The target is an alpha/beta hydrolase family protein from bacteria.

Target sequence: MWLAGFSFGSYISIAHARQLDAAALISVAPPVGRWPFDALALPGCPWLVVQGENDEVVDPQAVFDFVERLESKPVLIRMPDTGHFFHRRLMDLRGAVRHAIRGWLPPPREVT

Starting nanobody, numbered sequentially along the chain: QVQLQESGGGLVQAGGSLRLSCAASERISSLFAVGWFRQAPGREREFLAQIVWSPDFRYYAESVKDRTTISRDNAKNTVYLEMNNLNADDTGIYFCAAARDDPGLYERFYDYWGQGTQVTVSS

Predicted complex (target, then binder):
């Protein structure tokens, strides 16, 4: 099972990823400066974090610093010229996520 | 603008309970969260509890989580705070606050504030 969350939803999905035995986790615009992310039990699975560099709700630097402090770092995508709601950037977000997780998907011929 | 009105304060005996209400002037479902704070004499205002409307998520300050419950009644447009096993350190002015966007745990991100209700715990 894969978990994904946006903003506050990313705090909830990170907090429960280990309990739910998540196979992968995608966190978009996690509100690091607003909730105690350092107190969370970290996921034990492949983990992608996506953060807009012009986010007007979540301090991007707080997200980048949080990721940098982790011993087992997630993949971090920093999206330039991108706010909290990814206005006019949703296709870029989809493309970035698909590209980053491509190696986590089983190849079709290996599914035999 | 959202107006908030706290009620249920007053004098309480040590070991007793408080039950506070926060009534809102518009549908609470249009808000992200409602929180409770308190200010003891001579101290800074402190976060106690928050309820997020959708999803229904509740968060409590560590110092009070074992004896505190936040709840809501959608039909009455009201959020409640219940705290048990009170002691003198619980004396203060209790405020409810509301936010349209995720305020996290920080009072500066709450947009609307009630006037507060006094709770006094006697021994």
């Amino acid at each position: 099972m894969w978990l994904a969350g946006f903003s506050f939803g990313s705090y909830i999905s990170i907090a429960h990823a280990r309990q739910l035995d998540a196979a992968a986790l995608i966190s978009v615009a996690p509100p690091v400066g607003r909730w105690p992310f350092d107190a969370l039990a970290l996921p034990g699975c492949p983990w992608l974090v996506v953060q807009g560099e012009n986010d007007e709700v979540v301090d991007p630097q707080a997200v980048f610093d949080f990721v940098e402090r982790l011993e087992s770092k997630p993949v971090l995508i920093r999206m330039p010229d991108t706010g909290h709601f990814f206005h006019r950037r949703l296709m870029d977000l989809r493309g970035a996520v698909r590209h980053a997780i491509r190696g986590w998907l089983p190849p079709p011929r290996e599914v035999t | 603008q959202v107006q908030l009105q706290e009620s249920g304060g007053g004098l309480v005996q040590a070991g007793g309970s408080l039950r506070l209400s926060c009534a809102a002037s518009e549908r609470i479902s249009s808000l992200f969260a409602v929180g409770w704070f308190r200010q003891a004499p001579g101290r800074e205002r402190e976060f106690l509890a928050q309820i997020v409307w959708s999803p229904d998520f509740r968060y409590y300050a560590e110092s009070v989580k074992d004896r505190t419950t936040i709840s809501r009644d959608n039909a009455k447009n009201t959020v409640y705070l219940e705290m048990n096993n009170l002691n003198a350190d619980d004396t203060g002015i209790y405020f409810c606050a509301a936010a349209r966007d995720d305020p996290g745990l920080y009072e500066r991100f709450y947009d609307y504030w009630g006037q507060g209700t006094q709770v006094t715990v006697s021994s």

All structures and binding outcomes described here were predicted by computer rather than measured.

## Round 1: F32L

The first change replaced F32, a residue in the nanobody's CDR1 loop that rested against the target's F8. The F32L variant was predicted to bind the target worse, and the starting design remained the running best. The complex could not be modelled reliably. Leucine is hydrophobic too, but it may have lacked the broad, flat face that suits a neighbouring ring.

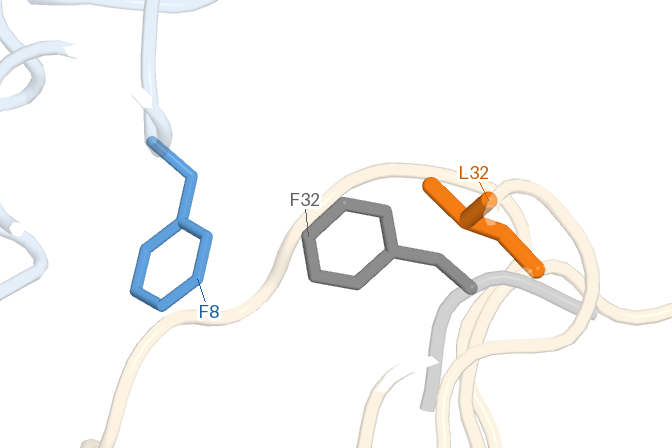
F32L beside target F8, with the old side chain in gray, the new one in orange and the target's residues in blue. These views use one predicted model apiece and draw its polar contacts as dashes; the description keeps to bonds found in a majority of the models.

## Round 2: Y59L

Y59, in CDR2, lay against the target's W35. The Y59L variant's predicted engagement with the target faded, so tyrosine stayed. No dependable binding arrangement emerged. A tryptophan offers a wide surface, and the shorter leucine plausibly could not cover it as the tyrosine ring had.

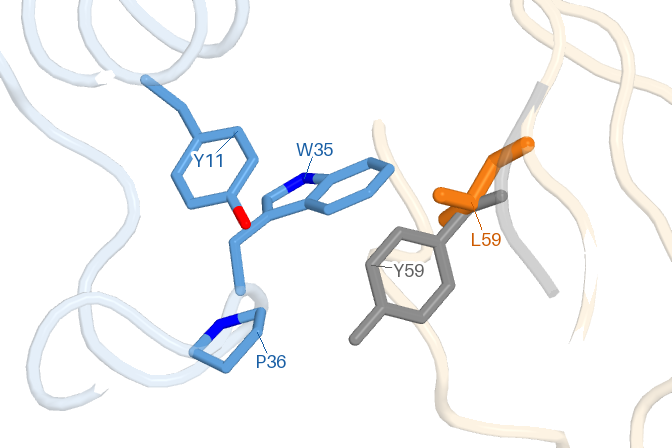
Y59L with target Y11, W35 and P36.

## Round 3: F32W

This change returned to F32 and its contact with target F8, substituting a larger ring. The F32W variant's computed affinity stayed about level with the running best, which kept its phenylalanine. W32 still leaned on F8. Together with the leucine result, this suggested that an aromatic side chain mattered here, while extra ring area added little.

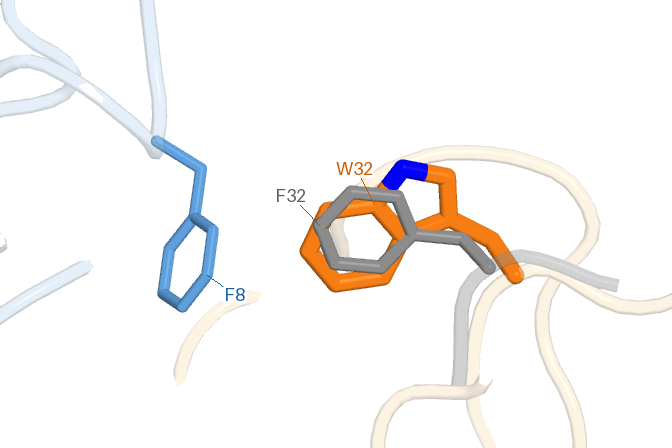
F32W next to target F8.

## Round 4: G104P + F109Y

Both changes fell in CDR3, where G104 grazed the target's R34 and W35 and F109 sat against R34. The double variant was predicted to bind worse and was dropped. Its position on the target was uncertain. Proline restricts a backbone that glycine leaves free, and tyrosine adds a hydroxyl that needs room and a partner. Either could have been responsible.

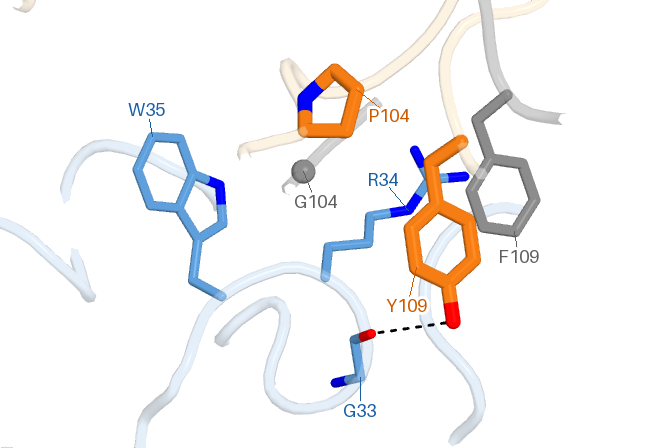
G104P + F109Y with target G33, R34 and W35.

## Round 5: V52L

V52, in CDR2, was another nanobody residue touching target F8. The V52L variant's modelled engagement with the target weakened, and valine was retained. There was no trustworthy structure from which to read new contacts. With several side chains already gathered around F8, the longer leucine may have crowded a space that fitted compact valine.

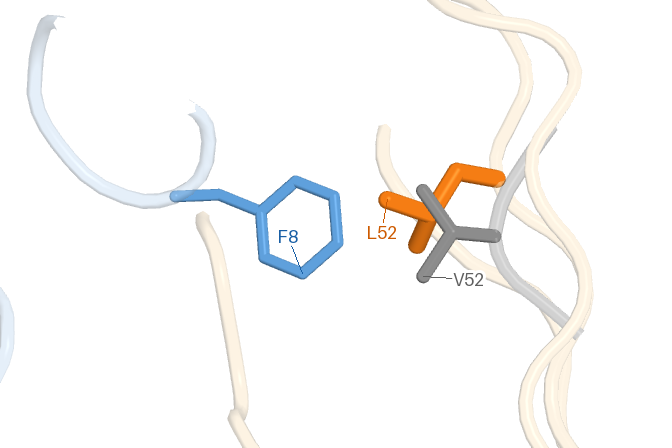
V52L beside target F8.

## Round 6: F57M

The nanobody's F57, also in CDR2, bridged three hydrophobic target residues: F8 and I12 in a helix, and W35 in a loop. The F57M variant's predicted affinity sank below the running best, and the change was discarded. The prediction did not settle on a clear complex. A slender, flexible methionine was probably less able than a rigid ring to meet all three partners.

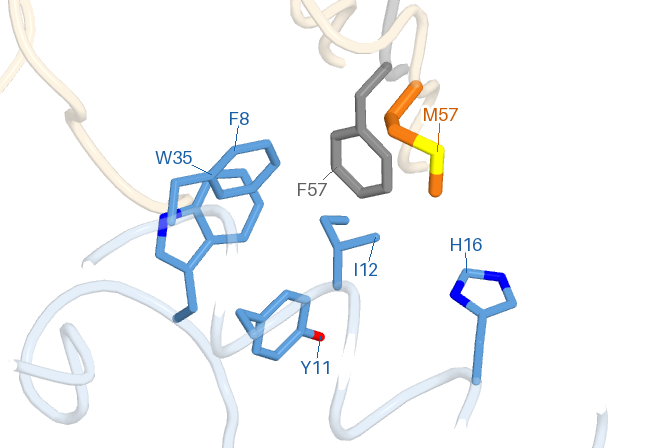
F57M among target F8, Y11, I12, H16 and W35.

## Round 7: Q50M

Q50, in CDR2, placed a polar side chain against target W35. The Q50M variant was predicted to bind the target better and became the running best.

M50 kept the contact with W35, and the nanobody's Y106 picked up a contact with target G33. Methionine has roughly glutamine's reach without its amide, which is costly to bury unless it finds hydrogen bonds. A nonpolar chain therefore probably made a better neighbour for the tryptophan.

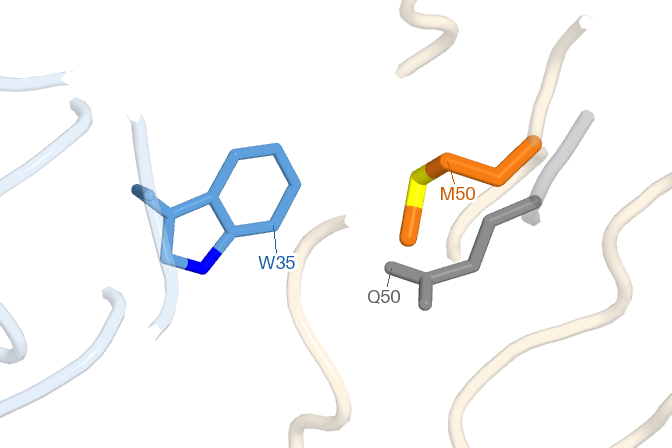
Q50M against target W35.

## Round 8: D102Y

D102, in CDR3, touched target F8 and W35, hydrogen-bonded to W35 and made a backbone hydrogen bond with R34. The D102Y variant's predicted engagement with the target fell sharply, leaving Q50M as the running best. No credible placement was found. Even among aromatic neighbours, a bulky ring was apparently a poor substitute for a short, charged hydrogen-bond acceptor.

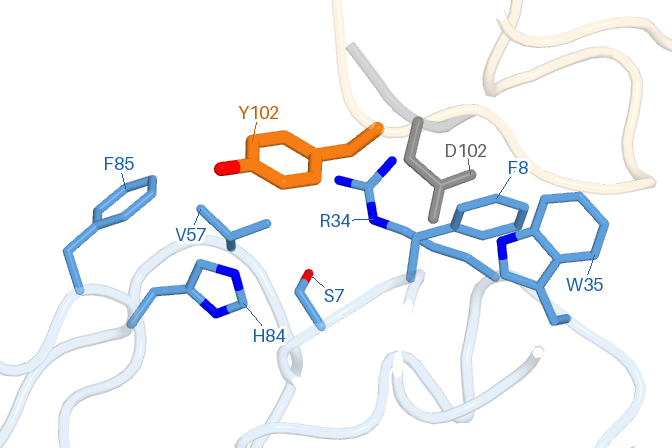
D102Y with nearby target residues, including F8, R34 and W35.

## Round 9: M50Q + F109P

This round restored glutamine at position 50, where methionine met target W35, and put proline in place of F109, which lay along target R34. The variant's computed affinity dropped far below the running best, and neither change was kept.

The complex was too uncertain to interpret. The reversal presumably surrendered the earlier gain, while proline removed a ring from beside the arginine and may have distorted CDR3. Their shares of the loss could not be separated.

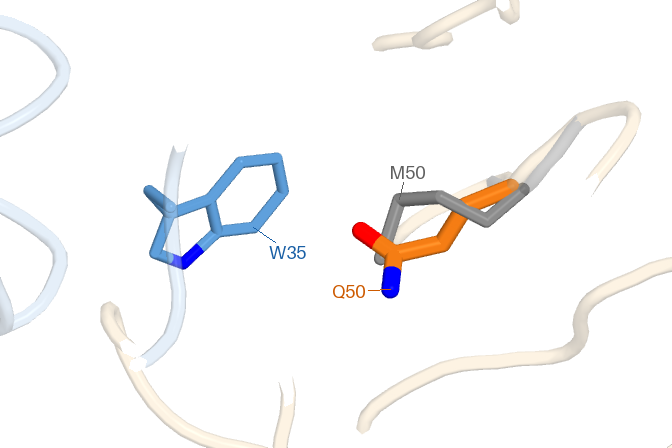
M50Q near target W35, with the variant laid onto the earlier design's pose.

## Round 10: D102N + G104A

Two modest substitutions were combined: one at D102, with its hydrogen bonds to target R34 and W35, and one at G104, which brushed the same pair. The variant was predicted to bind much worse and was set aside. It gave no reliable bound structure. Asparagine keeps aspartate's size but loses its charge, and alanine adds a methyl group, so at least one of these positions seemed sensitive to very small alterations.

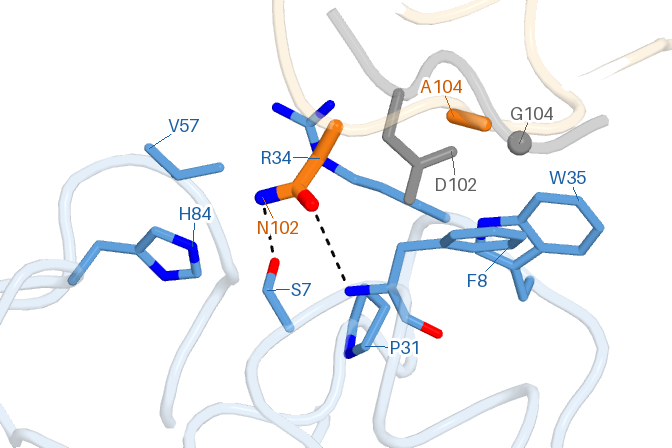
D102N + G104A with target residues including F8, R34 and W35.

## Round 11: L105I

L105, in CDR3, formed a backbone-to-backbone hydrogen bond with target R34 and nestled against W35 and P36. The L105I variant's predicted engagement with the target intensified, and it became the running best, carrying Q50M with it.

I105 made the same contacts, so these did not explain the gain. Isoleucine branches closer to the backbone than leucine, which may have steadied the hydrogen-bonded segment or improved the fit.

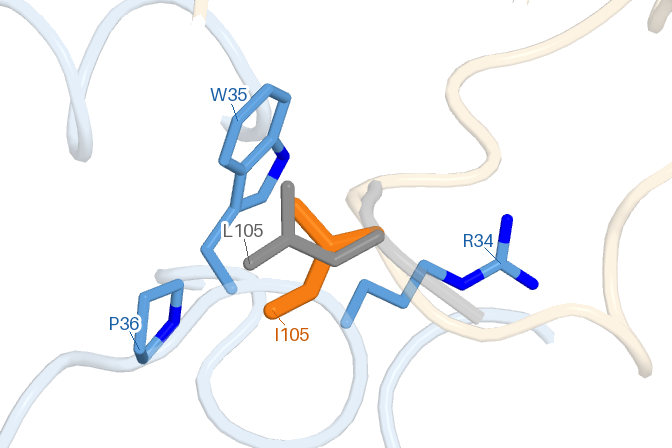
L105I against target R34, W35 and P36.

## Round 12: F57M

F57M was tried again, now alongside M50 and I105, with F57 still spanning target F8, I12 and W35. The variant's predicted affinity sank far below the running best, so phenylalanine stayed. This time the contacts could be read: M57 reached F8 and I12 but no longer W35. That supported the idea that the ring's value lay in touching the target's helix and loop at once.

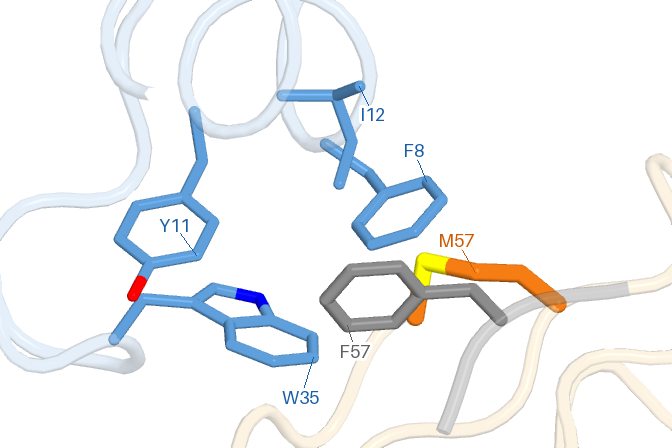
F57M with target F8, Y11, I12 and W35.

## Round 13: D102E + Y106F

One change lengthened D102, the partner of target F8, R34 and W35. The other removed the hydroxyl from Y106, a CDR3 residue resting on target G33 and R34. The variant was predicted to bind far worse and was not carried forward.

E102 still touched F8 and kept the backbone hydrogen bond with R34, but it lost W35 entirely, bonding instead to target S7 and the backbone of F8. F106 retained only R34. The longer acid may have overshot W35, with its new hydrogen bonds failing to compensate, although neither change was tested alone.

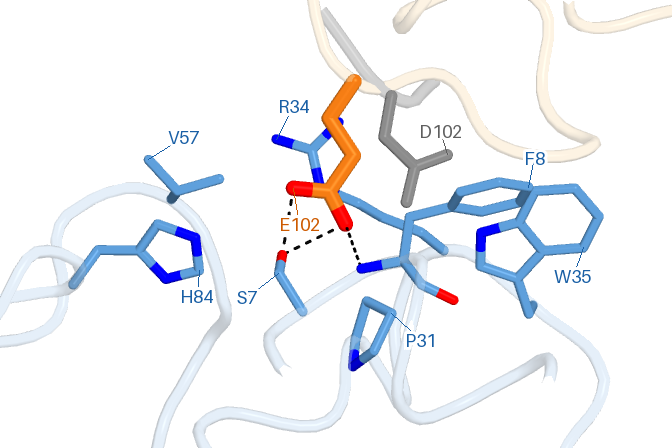
D102E with target residues including S7, F8, R34 and W35.

## Round 14: R108Q

R108, in CDR3, had only a glancing contact with target G33. The R108Q variant's modelled engagement with the target remained about steady, and the running best kept arginine. Q108 made no lasting contact with the target. The position appeared to be peripheral, with its positive charge contributing little.

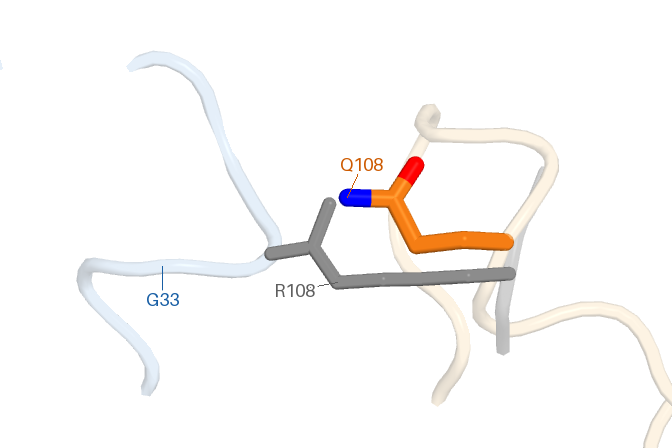
R108Q near target G33.

## Round 15: F57L

Leucine was next to replace F57 against target F8, I12 and W35. The F57L variant's computed affinity fell far below the running best, and it was discarded. No convincing complex was obtained. With methionine and leucine both falling short, hydrophobicity alone seemed insufficient, and the site probably needed the width of a ring.

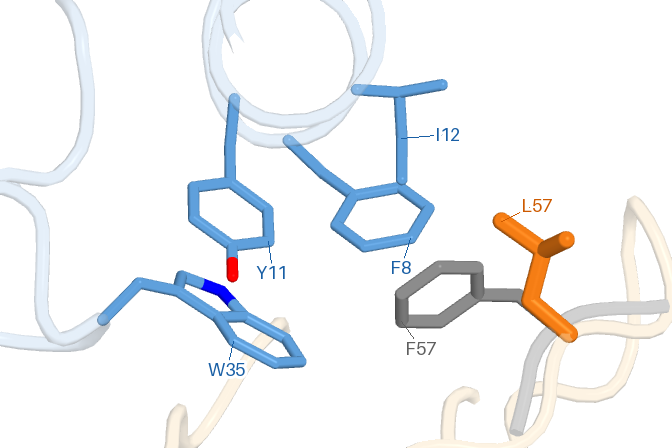
F57L near target F8, Y11, I12 and W35, with the variant laid onto the earlier design's pose.

## Round 16: F32I

This change put isoleucine in place of F32, the CDR1 neighbour of target F8. The F32I variant was predicted to bind much worse, so the running best stood. I32 held no consistent contact with the target. Both aliphatic replacements had now lost ground while tryptophan had not, pointing to a preference for ring-to-ring contact.

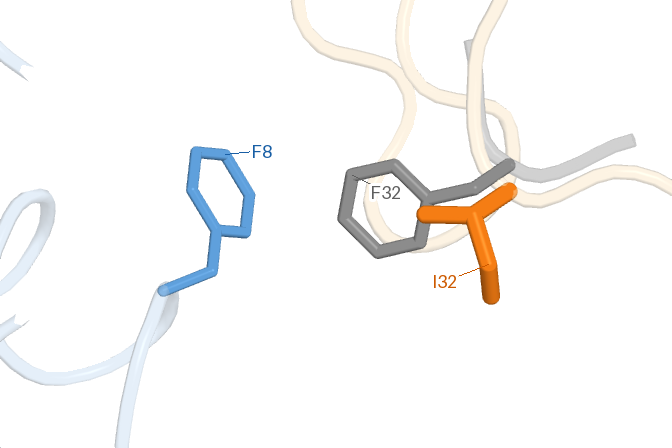
F32I beside target F8.

## Round 17: D101G + Y106V

Two CDR3 residues were made smaller: D101, which only skimmed the target's V57, and Y106, which covered target G33 and R34. The variant's predicted engagement with the target strengthened, and both changes joined the running best.

G101 had no stable contact, and V106 touched only R34, so the gain did not come from new partners and the G33 contact was evidently dispensable. Removing a charge beside D102, freeing the backbone or trimming bulk might have let the loop sit more comfortably. Neither change could be credited individually.

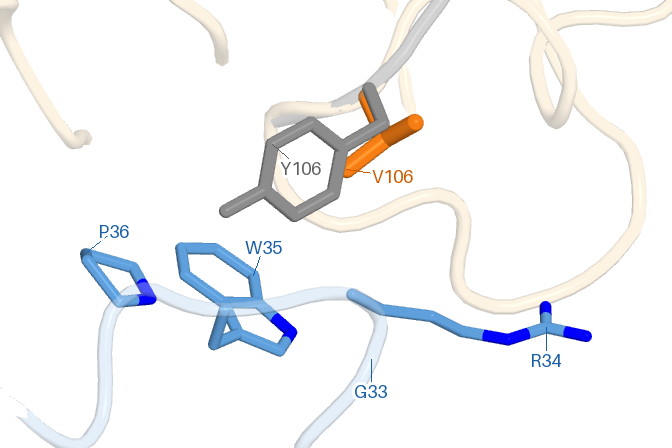
Y106V with target G33, R34, W35 and P36.

## Round 18: G104F

Here G104, in light contact with target R34 and W35, was changed on its own. The G104F variant's predicted affinity sank far below the running best, and glycine stayed. The nanobody could not be placed with any certainty. The slight contact apparently did not signal room to fill: a ring may have clashed, or the loop may have needed a backbone shape that only glycine adopts easily.

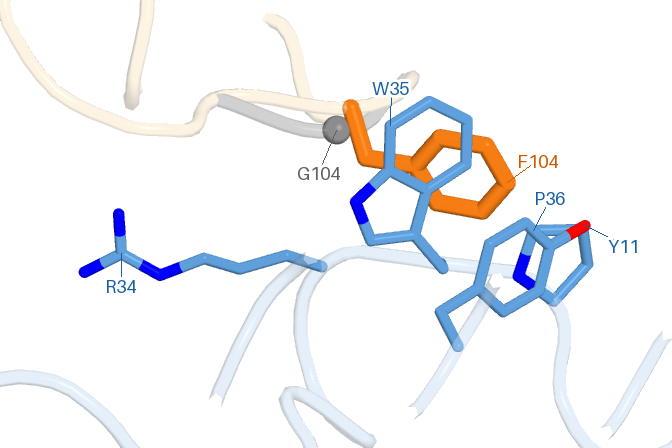
G104F near target Y11, R34, W35 and P36, with the variant laid onto the earlier design's pose.

## Round 19: D102H + G104L

Larger side chains replaced both D102, hydrogen-bonded to target R34 and W35, and G104, which skirted those residues. The variant was predicted to bind far worse and was dropped. No well-defined complex resulted. The two effects could not be disentangled, but the loss matched every earlier variant that had altered either position.

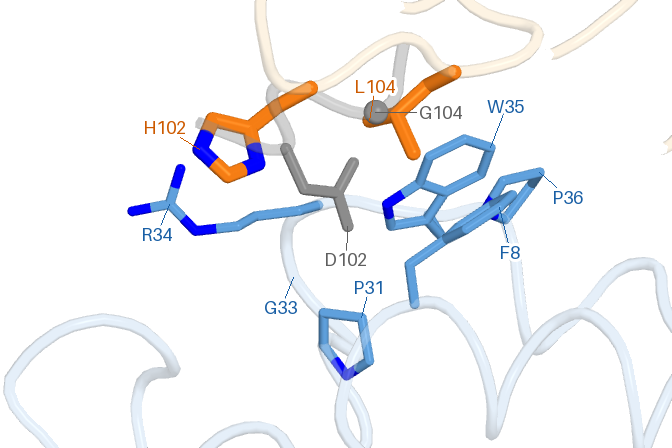
D102H + G104L with target residues including F8, R34, W35 and P36.

## The resulting design

The best design overall came from round 17 and carried Q50M + D101G + L105I + Y106V. It was predicted to bind far better than the starting nanobody, with moderate confidence in the modelled interface.

Final sequence: QVQLQESGGGLVQAGGSLRLSCAASERISSLFAVGWFRQAPGREREFLAMIVWSPDFRYYAESVKDRTTISRDNAKNTVYLEMNNLNADDTGIYFCAAARGDPGIVERFYDYWGQGTQVTVSS

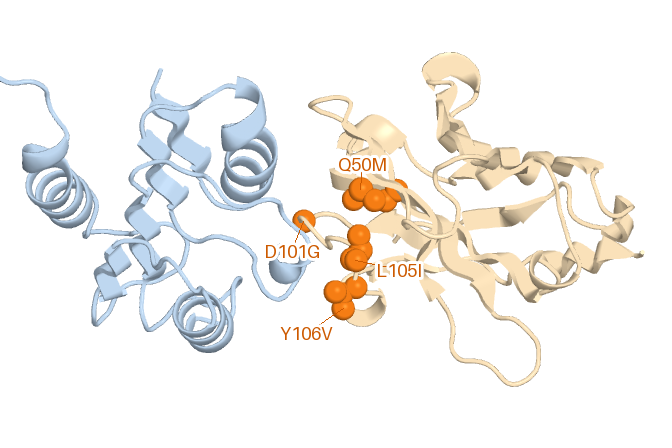
The whole final complex, with the target in pale blue, the nanobody in pale orange and the side chains that differ from the start as orange spheres.

## What this target wants

The predictions favor a binder that grips the target's helical F8 and I12 together with its R34, W35 and P36 loop. Around F8, they favor an aromatic residue at nanobody position 32 and a compact valine at 52, alongside P55, which was never varied. Phenylalanine at 57 links F8 and I12 to W35, which is best flanked by tyrosine at 59 and nonpolar methionine at 50.

In CDR3, they favor a short aspartate at 102 for its hydrogen bond to W35, glycine at 104, and isoleucine at 105, whose backbone pairs with R34. V106 and F109 rest on R34, though the evidence for both, as for G101, came only from paired changes. Position 108 appeared more forgiving.

The changes to avoid, on these predictions, are aliphatic replacements for the rings at 32, 57 and 59, a longer side chain at 52, and substitutions at 102 or 104. The predicted gains came from keeping the central contacts and refining the residues around them.